User: A binder has to pay for stripping water from a protein surface that mixes greasy side chains with charged ones. How can a nanobody manage that on this bacterial NAD(P)H-dependent FMN reductase?

The target, possibly one domain of the protein: MPVLQIIIGSTRPVRSGEPVAQWFADLARADGRFEVELVDLKEVGLPLLDEPTHPRLQQYTQPHTHRWSEIVSRADAYVFVHPEYNHGYNAALKNALDYLFLEWQGKPASFVSYGGVSGGLRAVQMLKQVVHPWACTPLPMPSWFPLSAP

The starting nanobody: DVQLVESGGGLVQPGGSLRLSCAASGFTDGIVLMGWFRQAPGKEREFIGGINVGDGTLYYAVSVKGRFTISRDNSKNTLYLQMNSLRPEDTAVYYCAAVAVESPSTDDFYRYWGQGTLVTVSS

This is the structural model for those sequences.
């Protein structure tokens, strides 16, 4: 059974993404085609990127990077649940994406953006540019697989 | 101040139909998702279906697809669950849920629950 990770991208102490992420986790579990993992970046606890080499080389030096790589490597697909901050996506999510490279490749990813005037549309457009180099896999995704904000 | 109130539960025979209602009050246009969950005795609560309030997209669990229909009356802020072809395994407490902002100015979403309504499918 393929693993879907639903990643809560906000790390603010008062977070608005967890109820939205839990909704999609419940939906995905009821669909029955995925093993669902909810991943909370606040609990992962990544500092600002502190690796000396490009993640393409997978020469990680920090325990938190090894842990993050192991978490991400379990998934076959991702849903990123994230706010729109200042007409873009949030810094904590970008930081988490930048830590890794090969772990993301060939896997479908989708976004659920919330907040802001556009309902997260601007943040999603920026994230599509960030994840585009990873290339989507042909893994069949359900019709409920989100493309933008709710 | 915000509230979800389910109604319409009861006893029904296998193959029968039942319509549940969920009236939402106290929400200031901040609801983004509404839906139904159920919990059978000794089981975990499970998602059965819902709606994205903004664009009308409907979601259904595989176990109820084709038998249950979700609709919403925007003028009354009421979510409906039409249950057809009911089976004994549909026996559960049915809960309405919503994801909404507490205040339009905060962008902080919360998940709210109703108190539940019992549906019993039995001959």
């Amino acid at each position: 059974m393929p693993v879907l990770q639903i990643i809560i991208g906000s790390t603010r102490p008062v977070r608005s993404g967890e109820p939205v992420a839990q909704w999609f986790a419940d939906l995905a579990r009821a669909d029955g085609r995925f093993e669902v993992e909810l991943v909370d970046l606040k609990e992962v606890g990544l500092p600002l990127l502190d690796e000396p080499t490009h993640p393409r080389l997978q020469q990680y030096t920090q325990p938190h990077t090894h842990r993050w790589s192991e978490i991400v490597s379990r998934a076959d697909a991702y849903v990123f649940v994230h706010p729109e901050y200042n007409h873009g996506y949030n810094a904590a999510l970008k930081n988490a994406l930048d830590y890794l490279f090969l772990e993301w490749q060939g896997k479908p990813a989708s976004f659920v953006s919330y907040g802001g005037v556009s309902g997260g549309l601007r943040a999603v457009q920026m994230l599509k540019q960030v994840v585009h180099p990873w290339a989507c896999t042909p893994l069949p995704m359900p019709s409920w697989f989100p493309l933008s904000a709710p | 101040d915000v509230q979800l109130v389910e109604s319409g539960g009861g006893l029904v025979q296998p193959g029968g139909s039942l319509r549940l209602s969920c009236a939402a009050s106290g929400f200031t246009d901040g609801i983004v998702l509404m839906g139904w969950f159920r919990q059978a005795p000794g089981k975990e609560r499970e998602f059965i279906g819902g709606i994205n309030v903004g664009d009308g997209t409907l979601y259904y669990a595989v176990s109820v697809k084709g038998r249950f229909t979700i609709s919403r009356d925007n003028s009354k802020n009421t979510l409906y669950l039409q249950m057809n072809s009911l089976r004994p395994e549909d026996t559960a407490v049915y809960y309405c849920a919503a994801v909404a902002v507490e205040s339009p100015s905060t962008d902080d979403f919360y998940r709210y629950w109703g108190q539940g309504t019992l549906v019993t499918v039995s001959s």

Expert: Generally, by fitting nonpolar surfaces together while giving buried polar groups a partner. None of these binders has been made or assayed, so all structures and outcomes are predictions. Numbering is sequential along each chain and follows no antibody scheme.

In the starting model, binder L33, F37, F47 and V99 gather around the target's helical W23. In the binder's CDR3 loop, F109 lies against target S16 and Y114, and R111 forms a salt bridge with target D26.

User: For the candidate with G35F and D107S, which way does binding move?

Expert: Sharply downward, in the prediction. Binder G35 in CDR1 grazes target W23, and D107 in CDR3 has a backbone hydrogen bond to target S16. The candidate has no reliable pose. Phenylalanine may crowd W23, but either substitution could be responsible.

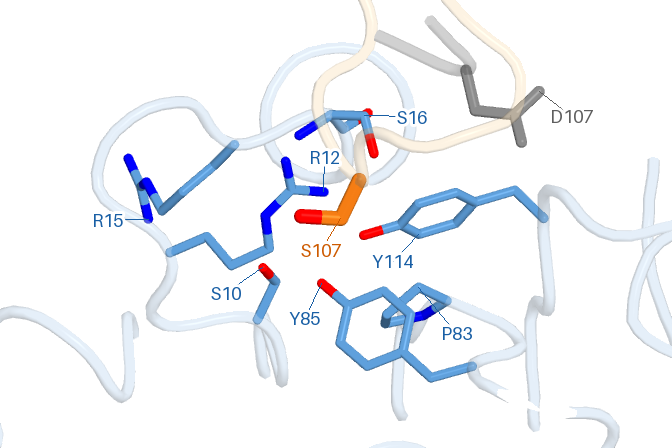
D107S laid onto the earlier pose near target R12, S16 and Y114, with the old side chain gray, the new one orange and target residues blue. Here and below, any dashes link polar atoms that lie close in one sampled model; the text counts only contacts that most of the models share.

User: Assume G50R and V99N are introduced. Is binding predicted to drop?

Expert: Yes, steeply. Binder G50 in CDR2 sits at the edge of target W23, while V99 in CDR3 rests on target P19 and W23. No dependable complex emerges, plausibly because a bulky charge and a polar amide suit this nonpolar patch poorly.

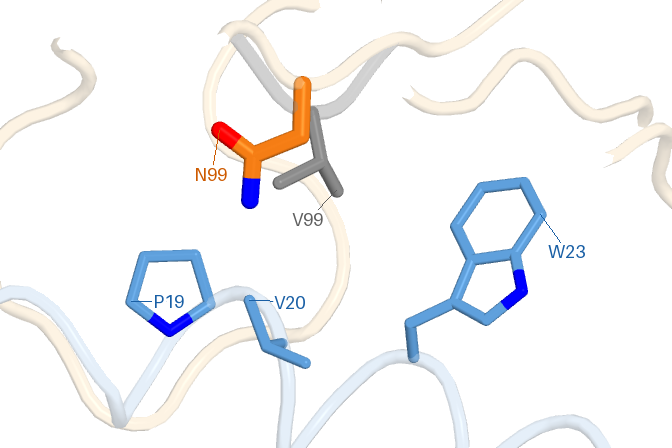
V99N laid onto the earlier pose, with target P19, V20 and W23.

User: How is binding affected by N52T with D107N?

Expert: It isn't, really, as modelled, so the starting design remains the current lead. Binder position 52 in CDR2 loses a faint contact with target A149. N107 trades the backbone hydrogen bond for light contact with target S16, G115 and G116, so an amide of similar size seems tolerable in this pairing.

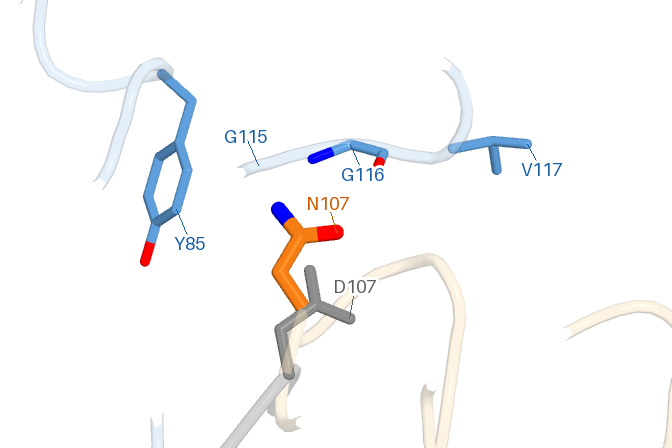
D107N with target Y85, G115, G116 and V117.

User: Which direction does binding take with G50L and D107T?

Expert: A steep downward one, by prediction. Binder G50's brush with target W23 and D107's bond to target S16 give way to an uncertain placement. Leucine may need too much room, or branched threonine may distort the loop.

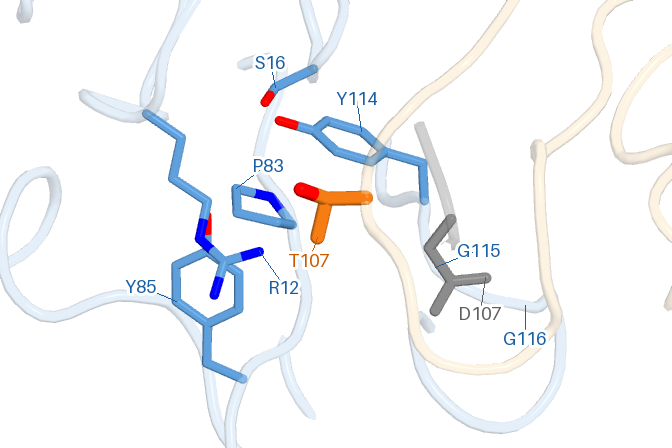
D107T with target R12, S16, Y85 and Y114.

User: Suppose L33G and F109Y go in. Is a drop expected?

Expert: Yes, a large one. Binder L33 in CDR1 covers part of target W23, and F109 meets target S16 and Y114. Glycine removes a nonpolar side chain and tyrosine adds a hydroxyl needing a partner. Either could hurt, though there is no trustworthy new pose to inspect.

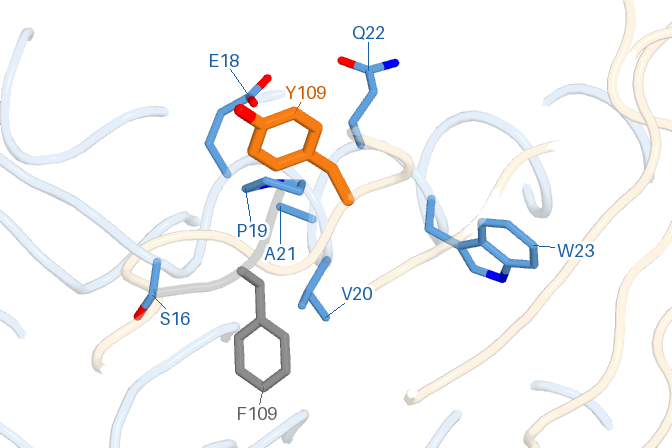
F109Y laid onto the earlier pose, with target S16, P19, V20 and W23.

User: What do N52T and D108E do to binding?

Expert: They improve predicted binding, and this candidate becomes the current lead. Binder E108 in CDR3 leans on target V14, as aspartate does, and T52 has no steady partner. The pose shifts, and binder R111 loses its packing against target Q22. These contacts don't explain the gain.

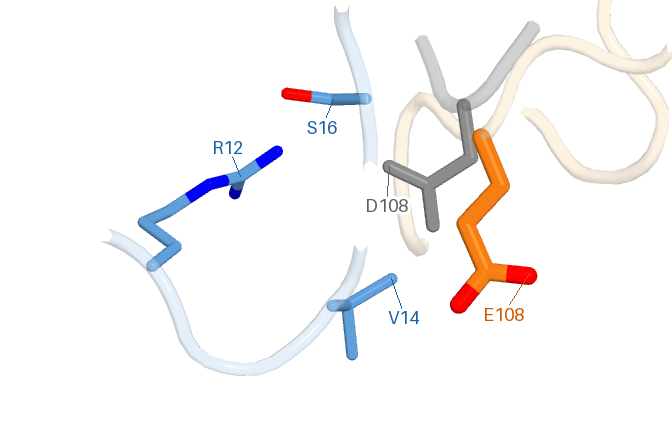
D108E with target R12, V14 and S16.

User: On that background, which way do G50A and F109Y move binding?

Expert: Far downward, as computed, with no settled pose. In the current lead, binder F109 nestles against target P19, V20 and Y114, and G50 still skims target W23. Even an added methyl or hydroxyl may be too much here, though their effects can't be separated.

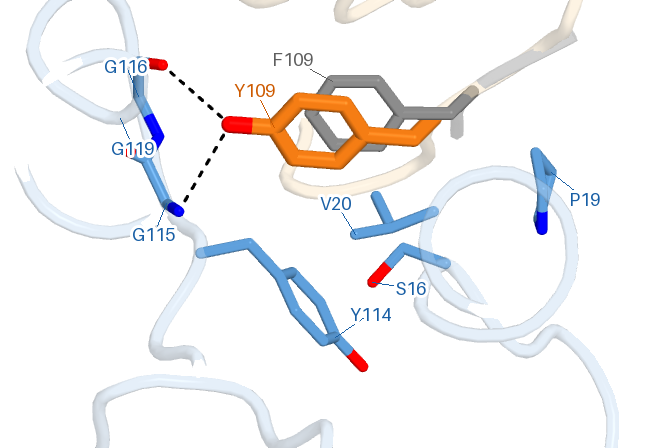
F109Y with target S16, P19, V20 and Y114.

User: Assume G35L and D107L instead. Does predicted binding fall?

Expert: Yes, a long way. Binder G35 lightly contacts target W23, and D107 lightly contacts target R12 and S16. The candidate can't be placed with confidence. One leucine may crowd the tryptophan, while the other brings a greasy group into polar surroundings.

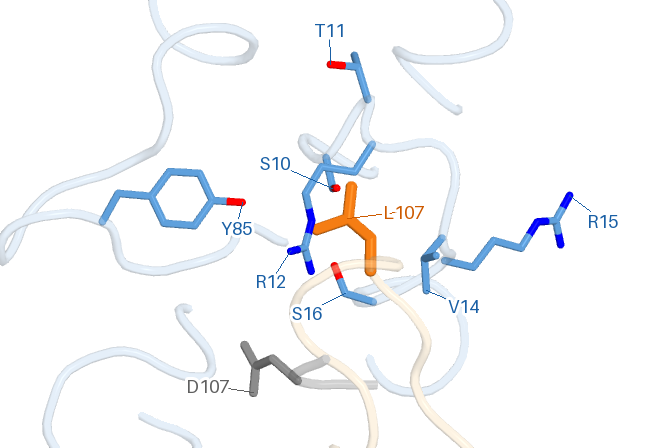
D107L laid onto the earlier pose, with target S10, R12, R15 and S16.

User: How does binding respond to D107H and R111D?

Expert: Very negatively, in the prediction, and no clear pose remains. Aspartate at binder position 111 would replace the salt bridge to target D26 with like charges facing each other. Histidine at 107 also removes an acid near target R12, which may contribute.

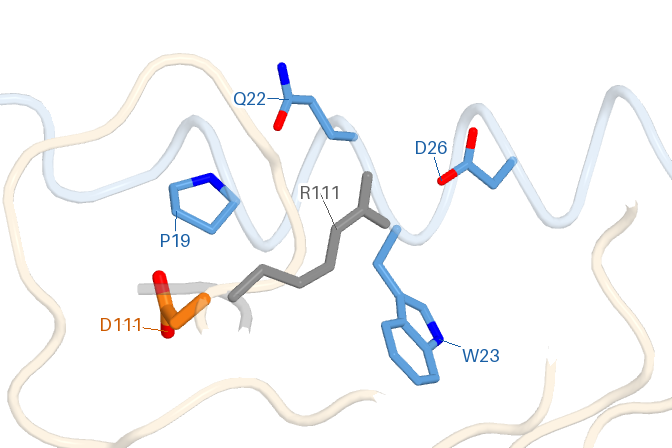
R111D laid onto the earlier pose, with target P19, Q22, W23 and D26.

User: For L33S with G50D, what is the direction of any change?

Expert: Predicted binding deteriorates greatly. Binder L33 lies against target W23, with G50 just within reach. The new arrangement is unresolved, but a hydroxyl and a carboxylate would probably be costly to bury beside that ring.

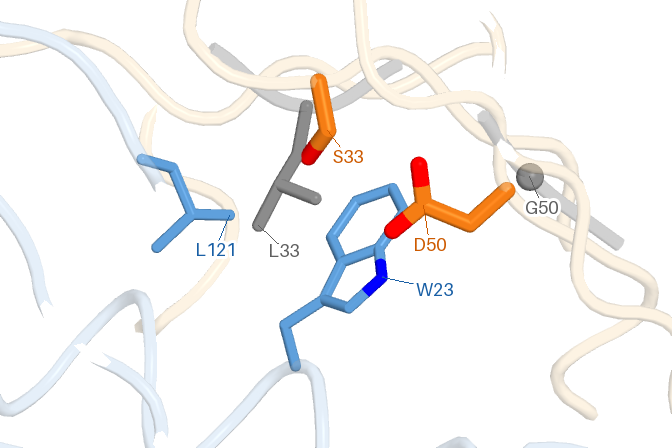
L33S and G50D laid onto the earlier pose, with target W23 and L121.

User: If L33A and F109L are introduced, is binding expected to weaken?

Expert: Yes, severely, and the candidate finds no convincing pose. Both substitutions stay nonpolar, yet alanine offers target W23 less surface, and leucine lacks the ring that meets target P19, V20 and Y114. This suggests that size and shape matter as well as greasiness.

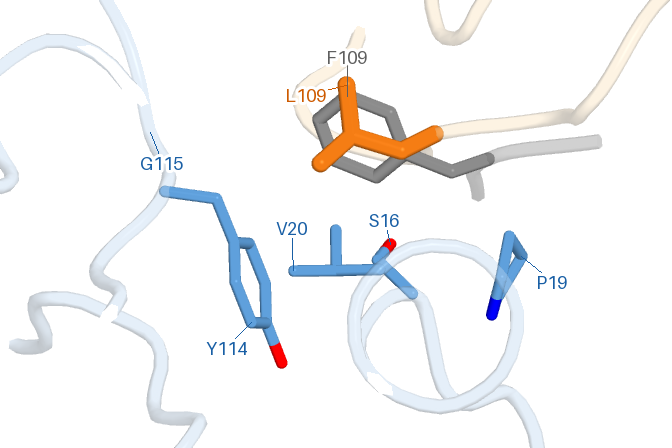
F109L with target P19, V20 and Y114.

User: How is binding affected by E108D and Y110S?

Expert: Very positively, as modelled. This becomes the current lead, keeping T52 and restoring the original D108, which now contacts target R15 as well as V14. Binder position 110 in CDR3 only grazes target P19, whether tyrosine or serine.

The pose shifts: binder V32 gains target V112, T57 gains target L147, and framework E44 forms a salt bridge with target R29, while binder Y59 leaves target W144. Removing the bulky tyrosine may let the nanobody reseat, but neither substitution appears alone.

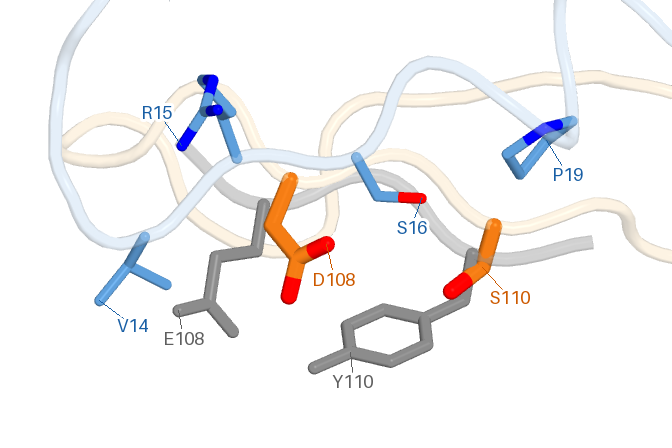
E108D and Y110S with target V14, R15, S16 and P19.

User: Which way does binding go with V101L and D108T?

Expert: Strongly downward, by prediction. In CDR3, L101 loses valine's contact with target Y114, and T108 leaves target V14 and R15 for a slight touch on S16. The pose shifts, regaining target W144 but losing the contacts with V112, R29 and L147. The loop's local fit may therefore set how the whole nanobody sits.

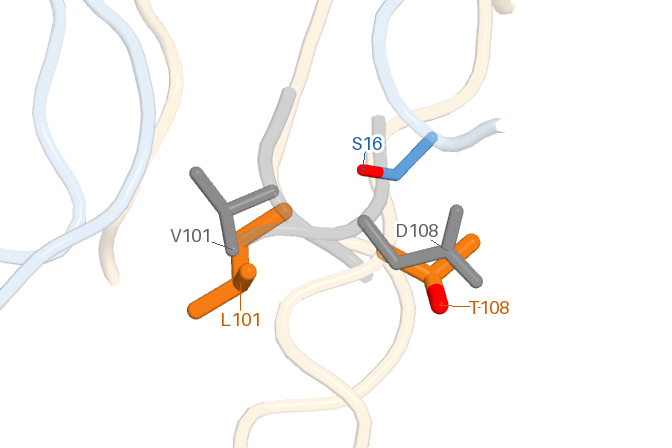
D108T and V101L with target S16, the old binder laid onto the new pose.

User: Assume V32A and T57S. Is binding predicted to drop?

Expert: Yes, heavily. In CDR1, A32 no longer holds target V112 and Y114, and in CDR2, S57 lets go of target L147. Binder Y59 also loses its hydrogen bond and packing with target W23, and D107 its packing with target S10. The trimmed methyl groups may support contacts beyond their own.

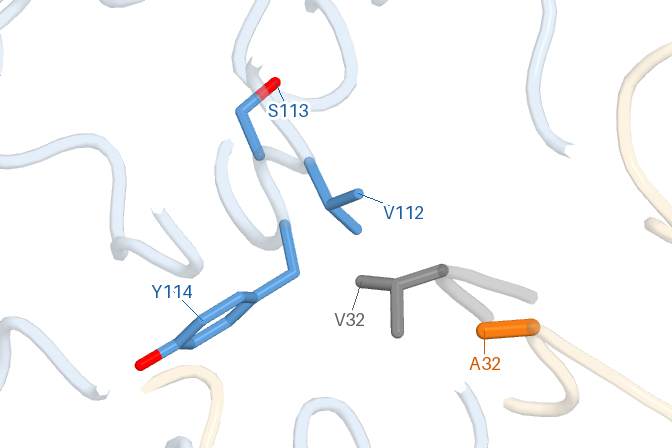
V32A with target V112, S113 and Y114.

User: What is the effect of T52N with S105E?

Expert: A large predicted loss. Binder T52 skims target F111 and V112, and S105 in CDR3 has a backbone hydrogen bond to target R12. Neither replacement keeps a steady contact. The pose shifts, and binder V32, E44 and T57 lose target V112, R29 and L147. An acid near an arginine evidently doesn't guarantee a salt bridge, though either substitution may cause the loss.

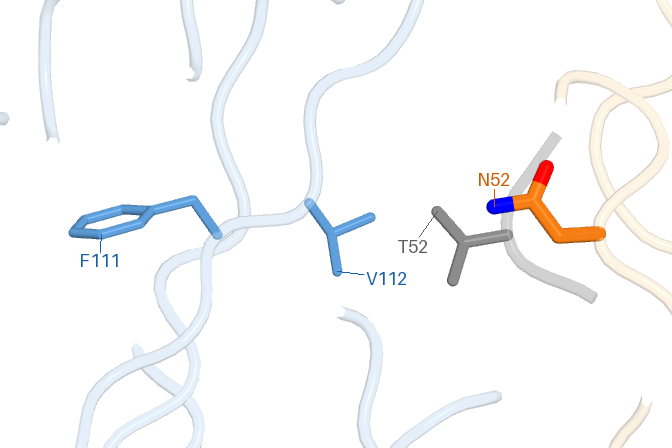
T52N with target F111 and V112.

User: Which design comes out best overall?

Expert: The one carrying N52T and Y110S: DVQLVESGGGLVQPGGSLRLSCAASGFTDGIVLMGWFRQAPGKEREFIGGITVGDGTLYYAVSVKGRFTISRDNSKNTLYLQMNSLRPEDTAVYYCAAVAVESPSTDDFSRYWGQGTLVTVSS

It is predicted to bind far better than the start, with moderate confidence in its interface.

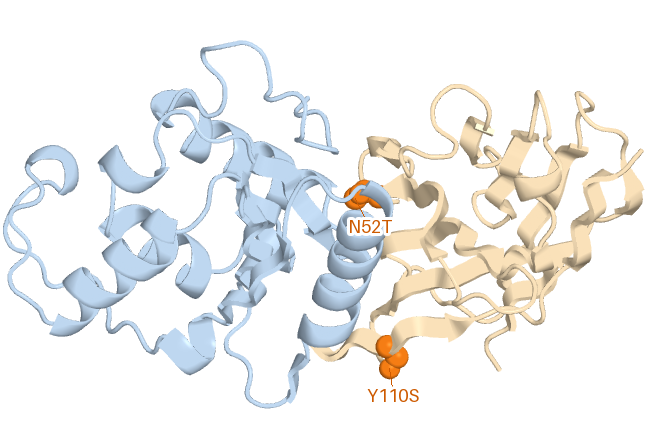
The whole final complex, with the target pale blue, the binder pale orange and the N52T and Y110S side chains as orange spheres.

User: What does this target want from a binder?

Expert: The predictions favor nonpolar and aromatic cover for target W23, from binder L33, F37, F47, Y59 and V99, with glycine at 35 and 50. They also favor binder F109 against target P19, V20 and Y114, valines at 32 and 101 beside that same tyrosine, and T57 against target L147.

Polar partners surround this core. Binder D107 forms a salt bridge with target R12 and hydrogen bonds with S10, S16, Y85 and Y114. Binder S105 also bonds to target R12, and D108 rests on target V14 and R15. Binder R111 and E44 pair with target D26 and R29, while the small T52 and S110 sit at the margins.

Because the substitutions come in pairs, rules for single positions remain inferences. On that footing, the predictions favor avoiding added bulk or charge beside target W23, smaller side chains where the binder packs, replacements for binder F109, and an acid facing target D26.